Student: How does a small protein grip a surface where greasy helical patches and exposed tyrosines lie among amides and charges of both signs? The target is a DUF2690 domain-containing protein from Streptomyces, or possibly one domain of it, and the design is a 91-residue minibinder.

Target sequence: MALTVAVVGGVAPVLVSDWLAPDPSSCPGSGCGGKAPQSAGCDADAVSLEPPRDNPVRLMVRYNERCDAVWAKVIRARAGDKVTIRVAGGDAESEVVNYGRDQYTRMTYAPGSFTATACAVPSTQSPRTWTKYCTEAEPRSPWR

Starting binder: MSELKKQVIEYLRELLEIFKKNPRKVENEMMKGFDKLVNKLLIKKGIEPKVYSFEEVKELLSRLFSGKEKEEVLRLLDEVMKIYEEEQRRY

A model of the two together, with the target as the first chain:
């Protein structure tokens, strides 16, 4: 409750330290949110959910249970297109396709009972023949 | 202007060195710095800054550079983008 670190006799500033000390934000672990999956070591053993039909840019959700994380990736997009991921009740990440046709988001925290929504959003810079496409993922999704 | 052109070439040389040394650790963030420099150059030339494709950037640099500098910047860009695109697709 109080955030004071005042030390008074036998009651130390330990009260403030208690809620500061239990921030075990490690990655791999529960601290992967906002980190890049490759450099955090979460990409090589991740699994994918790629909807097989009507998926204009090959949007997929990537999931690594070891990292408690999901992220989204597109493969057949174009410059200016966006890829997003959001965990219900949690955080969101987004990224713009800069070069080539591929892009991925940073990881977002996905604890054991998550529901995540990934979307591909066509650029406003140029016309596309497709419109915003989304898919949902959860731990029981048919990951591959 | 000459300073921005030098910075573009030097950034590409640095990227290529990093990418050759660590191809499996190539990330989006490394290209964002290049994007920033290109946009600065485009603004100086009165060209709309936006997200351009690789082919569009190549065409723009081909128009903005000349002589030996043109040959070098296009060579560096091709090498950098080849590694970047291959690594982005690997996973």
């Amino acid at each position: 409750m109080a955030l004071t670190v005042a030390v008074v006799g036998g009651v130390a500033p330990v009260l403030v330290s208690d809620w500061l000390a239990p921030d075990p934000s490690s990655c791999p672990g529960s601290g992967c949110g906002g980190k890049a999956p490759q450099s955090a070591g979460c990409d090589a053993d991740a699994v994918s959910l790629e909807p097989p039909r009507d998926n204009p840019v090959r949007l997929m959700v990537r999931y690594n249970e070891r990292c408690d994380a999901v992220w989204a990736k597109v493969i057949r997009a174009r410059a200016g297109d966006k890829v997003t991921i959001r965990v219900a009740g949690g955080d969101a990440e987004s990224e713009v396709v800069n070069y080539g046709r591929d892009q991925y988001t940073r990881m977002t925290y996905a604890p054991g009972s998550f529901t995540a929504t990934a979307c591909a959003v066509p650029s406003t810079q140029s016309p596309r023949t497709w419109t915003k496409y989304c898919t949902e993922a959860e731990p029981r999704s048919p990951w591959r | 202007m000459s300073e921005l052109k030098k910075q573009v070439i030097e950034y590409l040389r640095e990227l290529l060195e990093i990418f050759k040394k660590n191809p499996r650790k190539v990330e989006n963030e490394m290209m964002k710095g290049f994007d920033k420099l290109v946009n600065k150059l485009l603004i100086k030339k009165g060209i709309e800054p936006k997200v351009y494709s690789f082919e569009e950037v190549k065409e723009l640099l081909s128009r903005l550079f000349s002589g030996k500098e043109k040959e070098e910047v296009l060579r560096l860009l091709d090498e950098v983008m080849k590694i970047y695109e291959e690594e982005q697709r690997r996973y």

Tutor: Each part needs suitable chemistry, since burying a polar group without a partner is costly. Every structure and binding effect here is a computational prediction, with nothing measured. Each round is compared with the working design, the best so far.

Student: The binder's Lys32 forms a salt bridge with the target's Glu95. What is the expected outcome of asparagine in place of Lys32?

Tutor: Probably diminished binding, so lysine stays. No reliable pose emerges, but a short, neutral amide presumably cannot replace lysine's reach and charge.

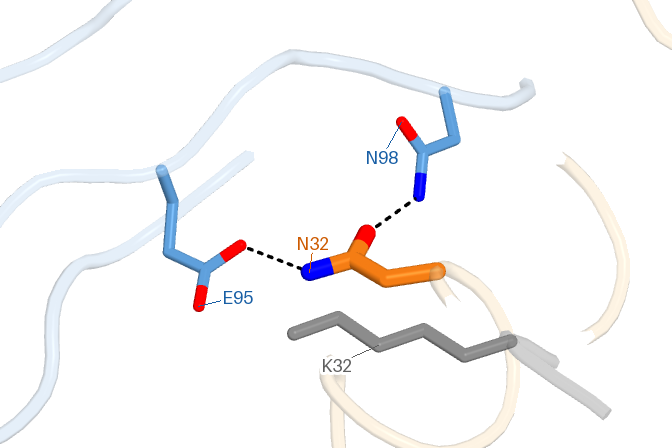
Asparagine in place of Lys32 near the target's Glu95 and Asn98, with the old side chain gray, the new orange and target residues blue. Each close-up shows one of several predicted models, with close polar atoms joined by dashes; the discussion ignores those that don't recur across predictions.

Student: The binder's Asn28 hydrogen-bonds to the target's Gln103 and the backbone of Tyr104, also resting against Tyr104, while Arg89 grazes the target's Asp102. Is tyrosine in place of Asn28, with asparagine in place of Arg89, bad news?

Tutor: Yes, predicted binding falls, and both are dropped. The pose is uncertain. A ring may fit poorly in the small amide's niche, but either replacement could be responsible.

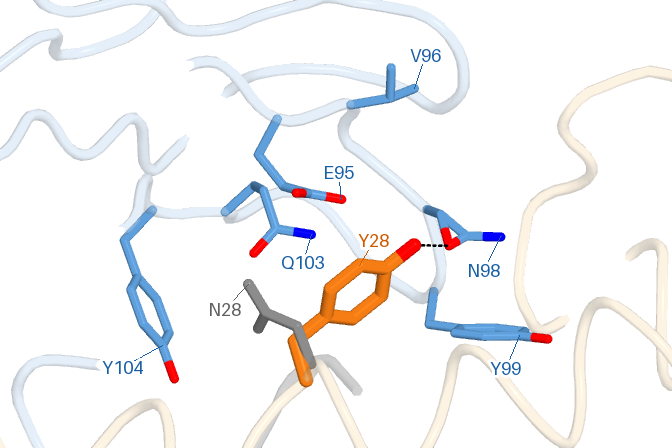
Tyrosine in place of Asn28, near the target's Glu95, Gln103 and Tyr104.

Student: In a binder loop, Val51 nestles against the target's Ala79, Gly80, Val96 and Asn98, and its backbone hydrogen-bonds to Gln125. Classify serine in place of Val51: enhancing, neutral or detrimental?

Tutor: Strongly detrimental in the prediction, so valine stays. There is no dependable pose; serine probably offers too little carbon to cover this patch.

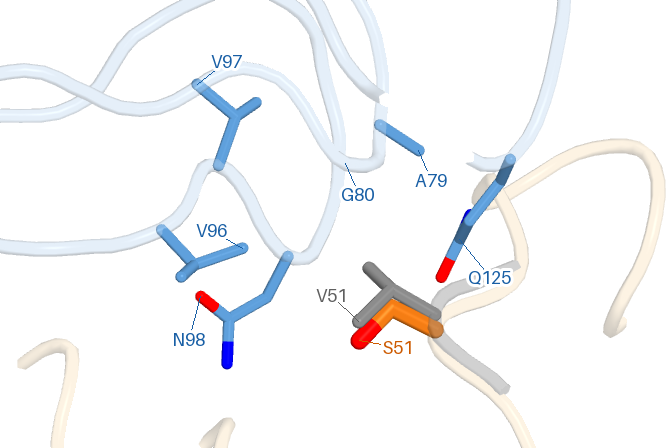
Serine in place of Val51, overlaid on the earlier pose beside the target's Ala79, Gly80 and Val96.

Student: Next door, Tyr52 only brushes the target's Ala79, Asn98 and Tyr99. What should I expect from serine in place of Tyr52?

Tutor: Probably weaker binding, so tyrosine is kept. The pose is unresolved, and such light contacts explain little. The ring may support the binder's own loop.

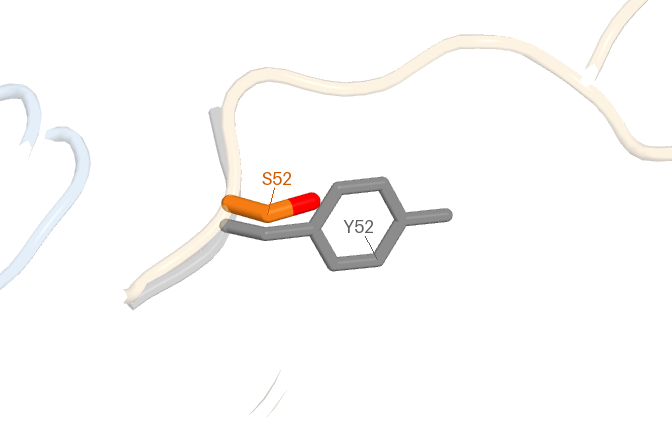
Serine in place of Tyr52, overlaid on the earlier pose, with no target residue close enough to draw.

Student: Back at Asn28, with its hydrogen bonds to the target's Gln103 and Tyr104, is glutamate in place of Asn28 bad news?

Tutor: Yes, very bad for predicted binding, and asparagine remains. No convincing pose appears. Glutamate is longer, cannot donate side-chain hydrogen bonds, and may be repelled by the target's nearby Glu95.

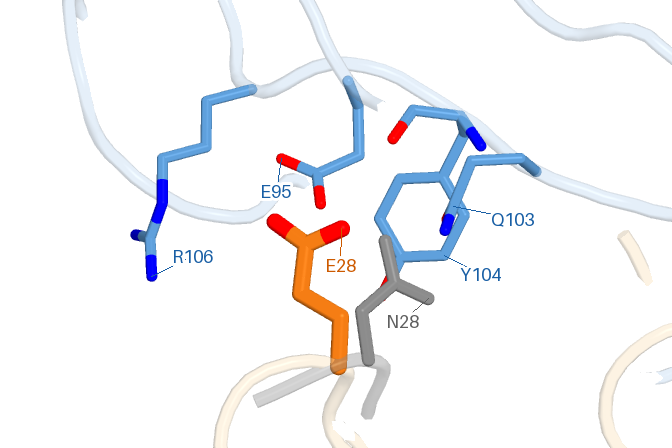
Glutamate in place of Asn28, overlaid on the earlier pose near the target's Glu95, Gln103 and Tyr104.

Student: The binder's loop residue Asn22 has no lasting target contact, and Val51 covers the patch around the target's Val96. How would you classify histidine in place of Asn22 with threonine in place of Val51?

Tutor: Greatly enhancing, by prediction, and both enter the working design. His22 rests on the target's Leu20, and Thr51 keeps valine's contacts, probably because it shares that branched shape. The binder's Ile18 and Met30 now meet the target's Val16 and Trp19, and Asn28 adds a backbone hydrogen bond to Tyr104. Better coverage of the greasy helix may explain the gain, but neither replacement can be credited alone.

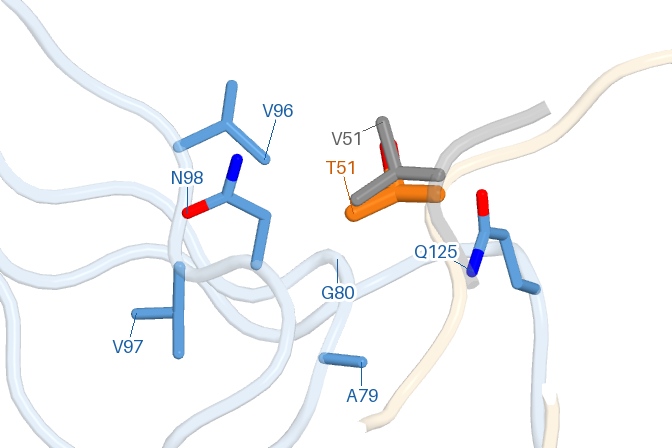
Threonine in place of Val51 near the target's Ala79, Val96 and Asn98, with the old binder overlaid on the new pose.

Student: With Ile18 against the target's Val16 and Thr51 on the Val96 patch, what is expected from valine in place of Ile18 and serine in place of Thr51?

Tutor: Probably much diminished binding, so neither is kept. The pose is unreliable. Each side chain loses a carbon from a packing contact; the effects are inseparable, though serine at 51 also fared badly alone.

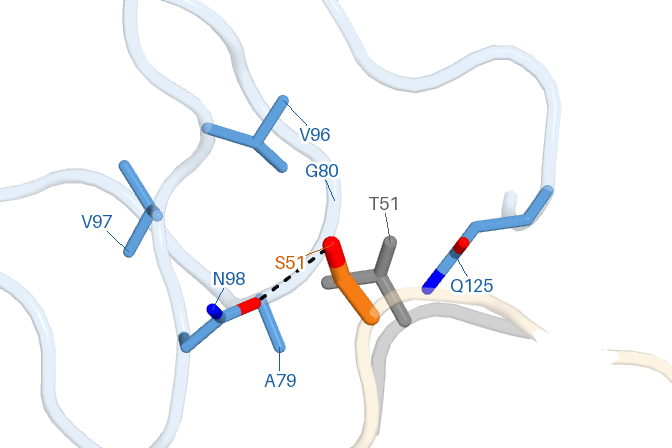
Serine in place of Thr51, beside the target's Ala79, Gly80 and Val96.

Student: The binder's last residue, Tyr91, lies against the target's Gln38, Asp43 and Tyr104, with backbone hydrogen bonds to Arg62 and Trp71. Is arginine in place of Tyr91 bad news?

Tutor: No, it's good news for predicted binding, and arginine joins the working design. It keeps those contacts, reaches the target's Pro37, hydrogen-bonds to Gln38 and Tyr104, and forms a salt bridge with Asp43. Elsewhere, the binder's Gln88 gains a hydrogen bond to the Asp102 backbone, while Asn28 loses its added bond to Tyr104. A flexible polar chain may suit this corner better than a rigid ring.

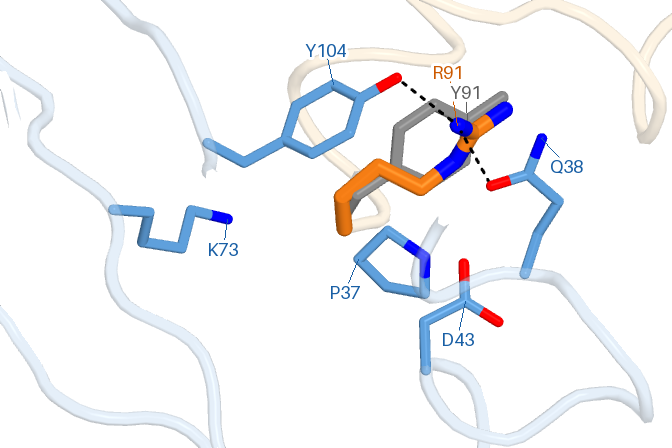
Arginine in place of Tyr91, among the target's Pro37, Gln38, Asp43 and Tyr104.

Student: On the binder's second helix, Asp35 hydrogen-bonds to the target's Asn98 and Tyr99 and leans on that ring. Is serine in place of Asp35 enhancing, neutral or detrimental?

Tutor: Severely detrimental, as modelled, so aspartate stays. No pose is trustworthy, but serine is probably too short to reproduce the carboxylate's hydrogen bonds.

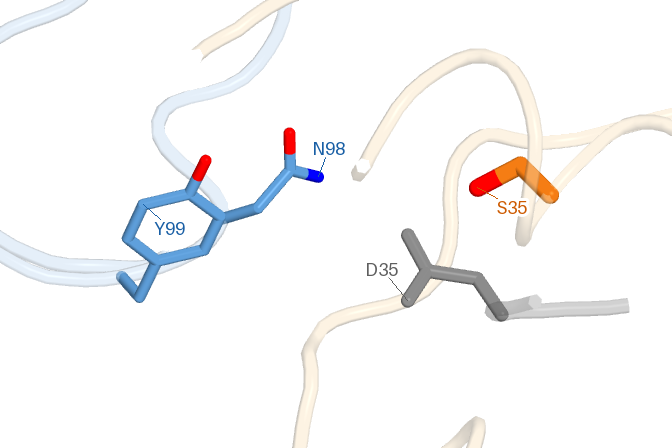
Serine in place of Asp35, next to the target's Asn98 and Tyr99.

Student: The binder's Ser53 skims the target's Ala79, Asn98 and Tyr99, and Arg91 bonds to Gln38, Asp43 and Tyr104. What is the likely outcome of aspartate in place of Ser53 with phenylalanine in place of Arg91?

Tutor: Much weaker predicted binding, and both are discarded. Asp53 remains peripheral. Phe91 keeps the backbone bonds but loses arginine's polar side-chain contacts, and the binder's Arg24 loses its own salt bridge to Asp43. The ring may disturb this corner, although Asp53 could share the blame.

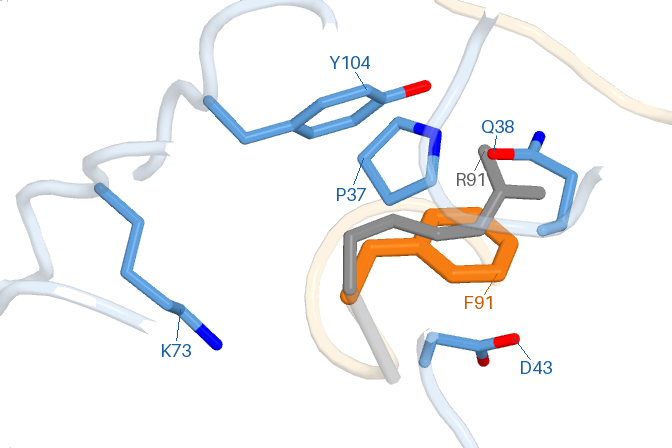
Phenylalanine in place of Arg91, near the target's Gln38, Asp43 and Tyr104.

Student: The binder's Phe34, in the second helix, makes only glancing contact with the target's Tyr99. Is aspartate in place of Phe34 bad news?

Tutor: Yes, predicted binding drops sharply, so phenylalanine stays. No clear pose results. That faint contact hardly explains the loss; a charge here may disrupt the binder's own hydrophobic packing.

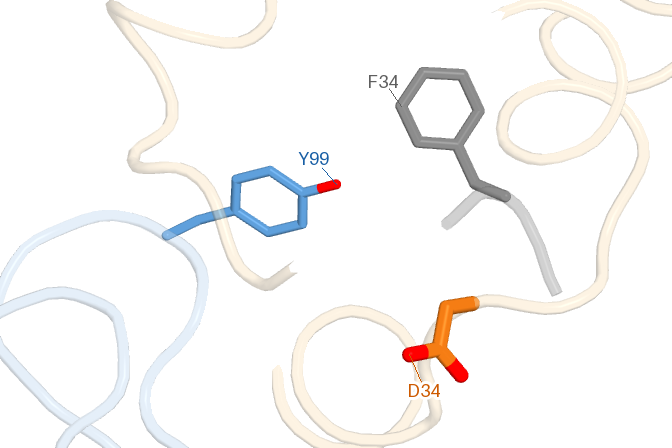
Aspartate in place of Phe34, overlaid on the earlier pose near the target's Tyr99.

Student: Arg91 still pairs with the target's Asp43 and hydrogen-bonds to Gln38 and Tyr104. How do you classify valine in place of Arg91?

Tutor: About neutral in the prediction, and arginine remains. Valine sits against the target's Pro37, Gln38 and Tyr104 and keeps the backbone bonds to Arg62 and Trp71. The salt bridge at 91 therefore seems dispensable, and arginine's advantage over tyrosine may owe more to fit than to charge.

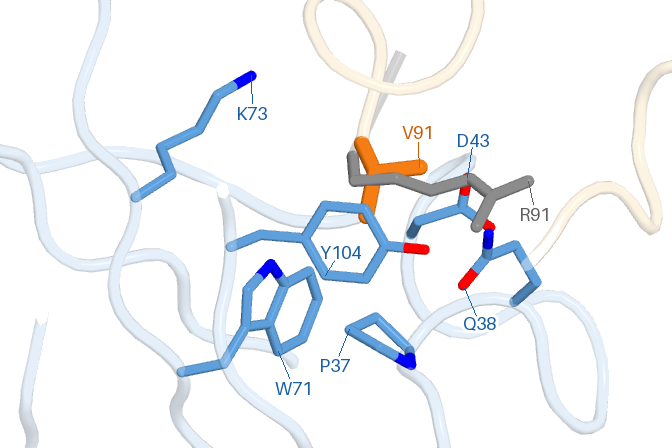
Valine in place of Arg91, near the target's Pro37, Gln38, Trp71 and Tyr104.

Student: Ser53 lightly touches the target around Ala79, and Val57, in the binder's third helix, presses on the target's Tyr99. What is expected from leucine in place of Ser53 and glutamate in place of Val57?

Tutor: Probably far weaker binding, so neither carries forward. Leu53 meets Ala79 and Glu57 hydrogen-bonds to Tyr99, but the binder's Thr51 loses Ala79 and Gly80, and Lys50 loses Gln125. Leucine may displace the loop, or glutamate may be costly to bury; the pair cannot be separated.

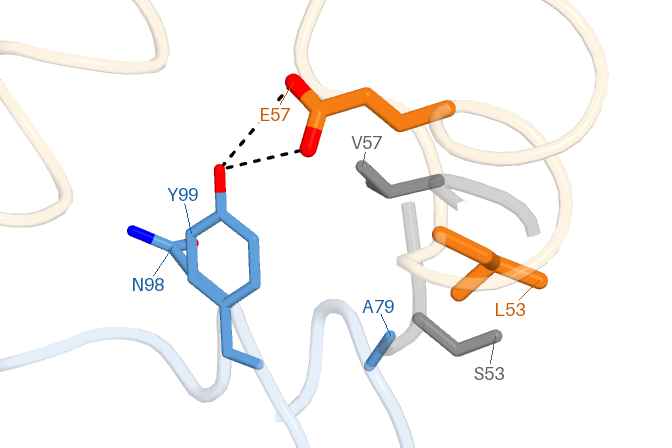
Leucine in place of Ser53 and glutamate in place of Val57, near the target's Ala79, Asn98 and Tyr99.

Student: Tyr11, in the binder's first helix, grazes the target's Val11, Ala12 and Leu15. Is tryptophan in place of Tyr11 bad news?

Tutor: Yes, the predicted loss is large, and tyrosine stays. With the pose in doubt, the contacts give no explanation, though the bigger ring may not fit.

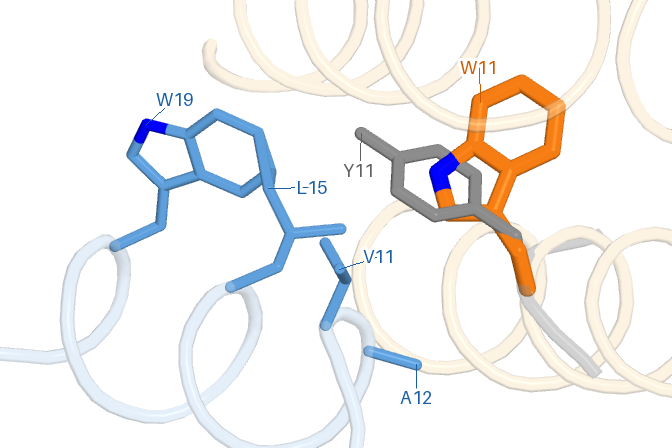
Tryptophan in place of Tyr11, overlaid on the earlier pose near the target's Val11, Ala12 and Leu15.

Student: The binder's Arg24 has a salt bridge to the target's Asp43 and a backbone hydrogen bond to Gln38, while Tyr84 lies against the target's Tyr99. Classify threonine in place of Arg24 with phenylalanine in place of Tyr84.

Tutor: Detrimental, by prediction, and both are dropped. Thr24 merely brushes Gln38, Phe84 has no stable target contact, and the binder's Asp35 loses its bond to Asn98. Losses at either site could account for it.

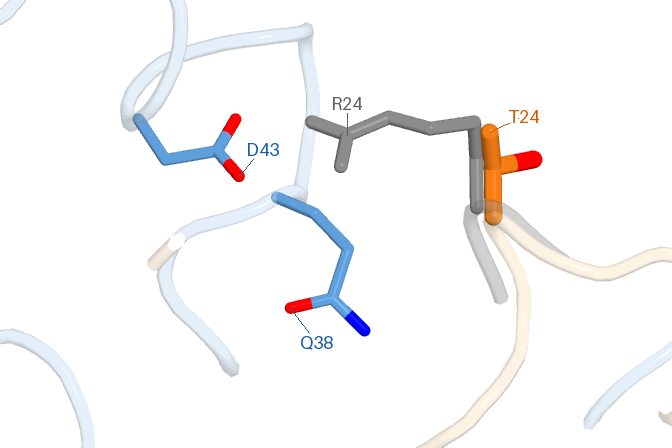
Threonine in place of Arg24, beside the target's Gln38 and Asp43.

Student: Given Arg91's contacts around the target's Asp43 and its backbone bonds to Arg62 and Trp71, what should I expect from tryptophan in place of Arg91?

Tutor: Probably greatly diminished binding, so arginine stays. Trp91 still touches the target's Gln38 and Tyr104, but its backbone bonds to Lys73 instead. The binder's Arg24 loses its salt bridge to Asp43, and Val26 its bond to Gln38. Since valine is tolerated, aromatic bulk is a likelier cause than lost charge.

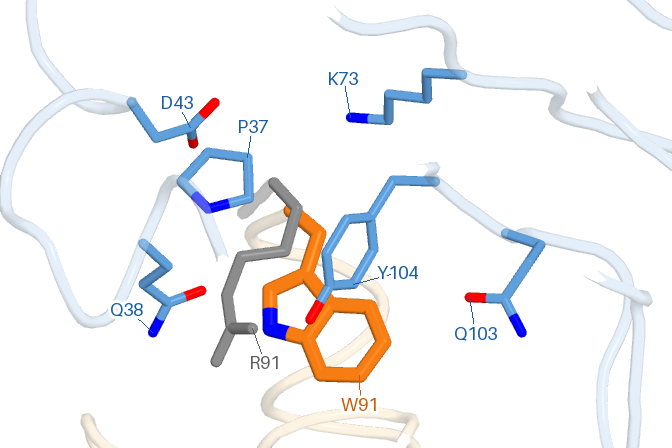
Tryptophan in place of Arg91, near the target's Gln38, Asp43, Lys73 and Tyr104.

Student: Met30, in the binder's second helix, rests on the target's Trp19. Is threonine in place of Met30 bad news?

Tutor: Yes, computed binding weakens, and methionine is kept. Threonine makes no lasting target contact, probably lacking the long nonpolar chain needed to reach the ring.

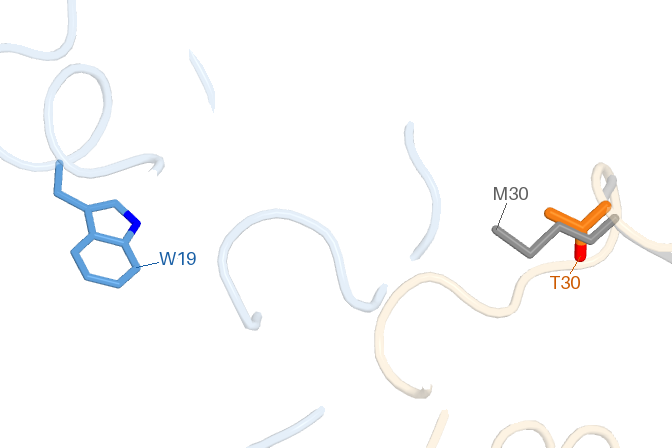
Threonine in place of Met30, near the target's Trp19.

Student: The binder's loop residue Val26 hydrogen-bonds through its backbone to the target's Gln38. Is isoleucine in place of Val26 enhancing, neutral or detrimental?

Tutor: Roughly neutral, as predicted, so valine stays. The bond survives, presumably because a similar side chain leaves the backbone in place.

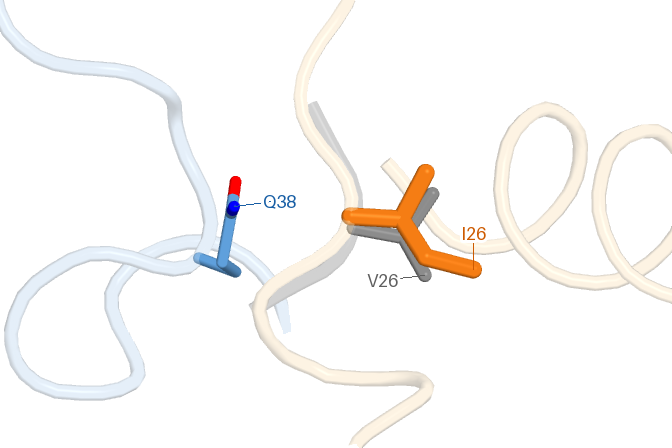
Isoleucine in place of Val26, beside the target's Gln38.

Student: Its neighbor Glu27 sits against the target's Ala36. What is the expected outcome of phenylalanine in place of Glu27?

Tutor: Probably much weaker binding, so glutamate remains. Phe27 finds no steady partner. The binder's Val26 now touches the target's Trp19 but loses its bond to Gln38, while Arg24 loses its bridge to Asp43 and Asp35 its bond to Asn98. The ring seems to shift the loop.

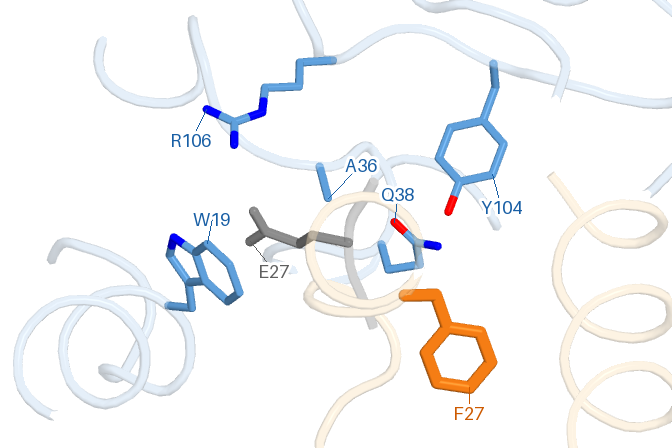
Phenylalanine in place of Glu27, near the target's Trp19, Ala36 and Gln38.

Student: Which design comes out best overall?

Tutor: The one carrying His22, Thr51 and Arg91. Its predicted binding is far better than the starting design's, and its interface is modelled with confidence.

Final binder: MSELKKQVIEYLRELLEIFKKHPRKVENEMMKGFDKLVNKLLIKKGIEPKTYSFEEVKELLSRLFSGKEKEEVLRLLDEVMKIYEEEQRRR

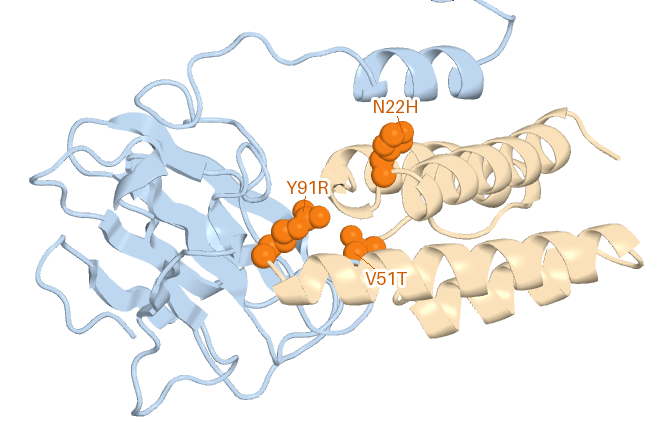
The final complex, with the target pale blue, the binder pale orange and side chains that differ from the start as orange spheres.

Student: So what does this target want from a binder?

Tutor: The predictions favor covering its greasy helix, at Val16, Trp19 and Leu20, with the binder's Ile18, Met30 and His22. They favor surrounding the target's Tyr99 with the binder's Met31, Phe54, Val57, Met81 and Tyr84, while Asp35 supplies hydrogen bonds. The target's Ala79 and Gly80 suit a small branched residue at binder position 51, such as threonine or valine.

Among polar contacts, they favor the binder's Lys32 opposite Glu95, the small amide of Asn28 beside Gln103 and Tyr104, and the loop from Arg24 to Glu27 settled against Gln38 and Asp43. At binder position 91, arginine or valine preserves the backbone bonds to the target's Arg62 and Trp71.

They disfavor large rings at binder positions 27 and 91, glutamate at 28, serine at 35 or 51, and shorter side chains at 30 or 32. They also favor keeping Tyr11, Phe34 and Tyr52, whose light contact with the target does not make them free to replace.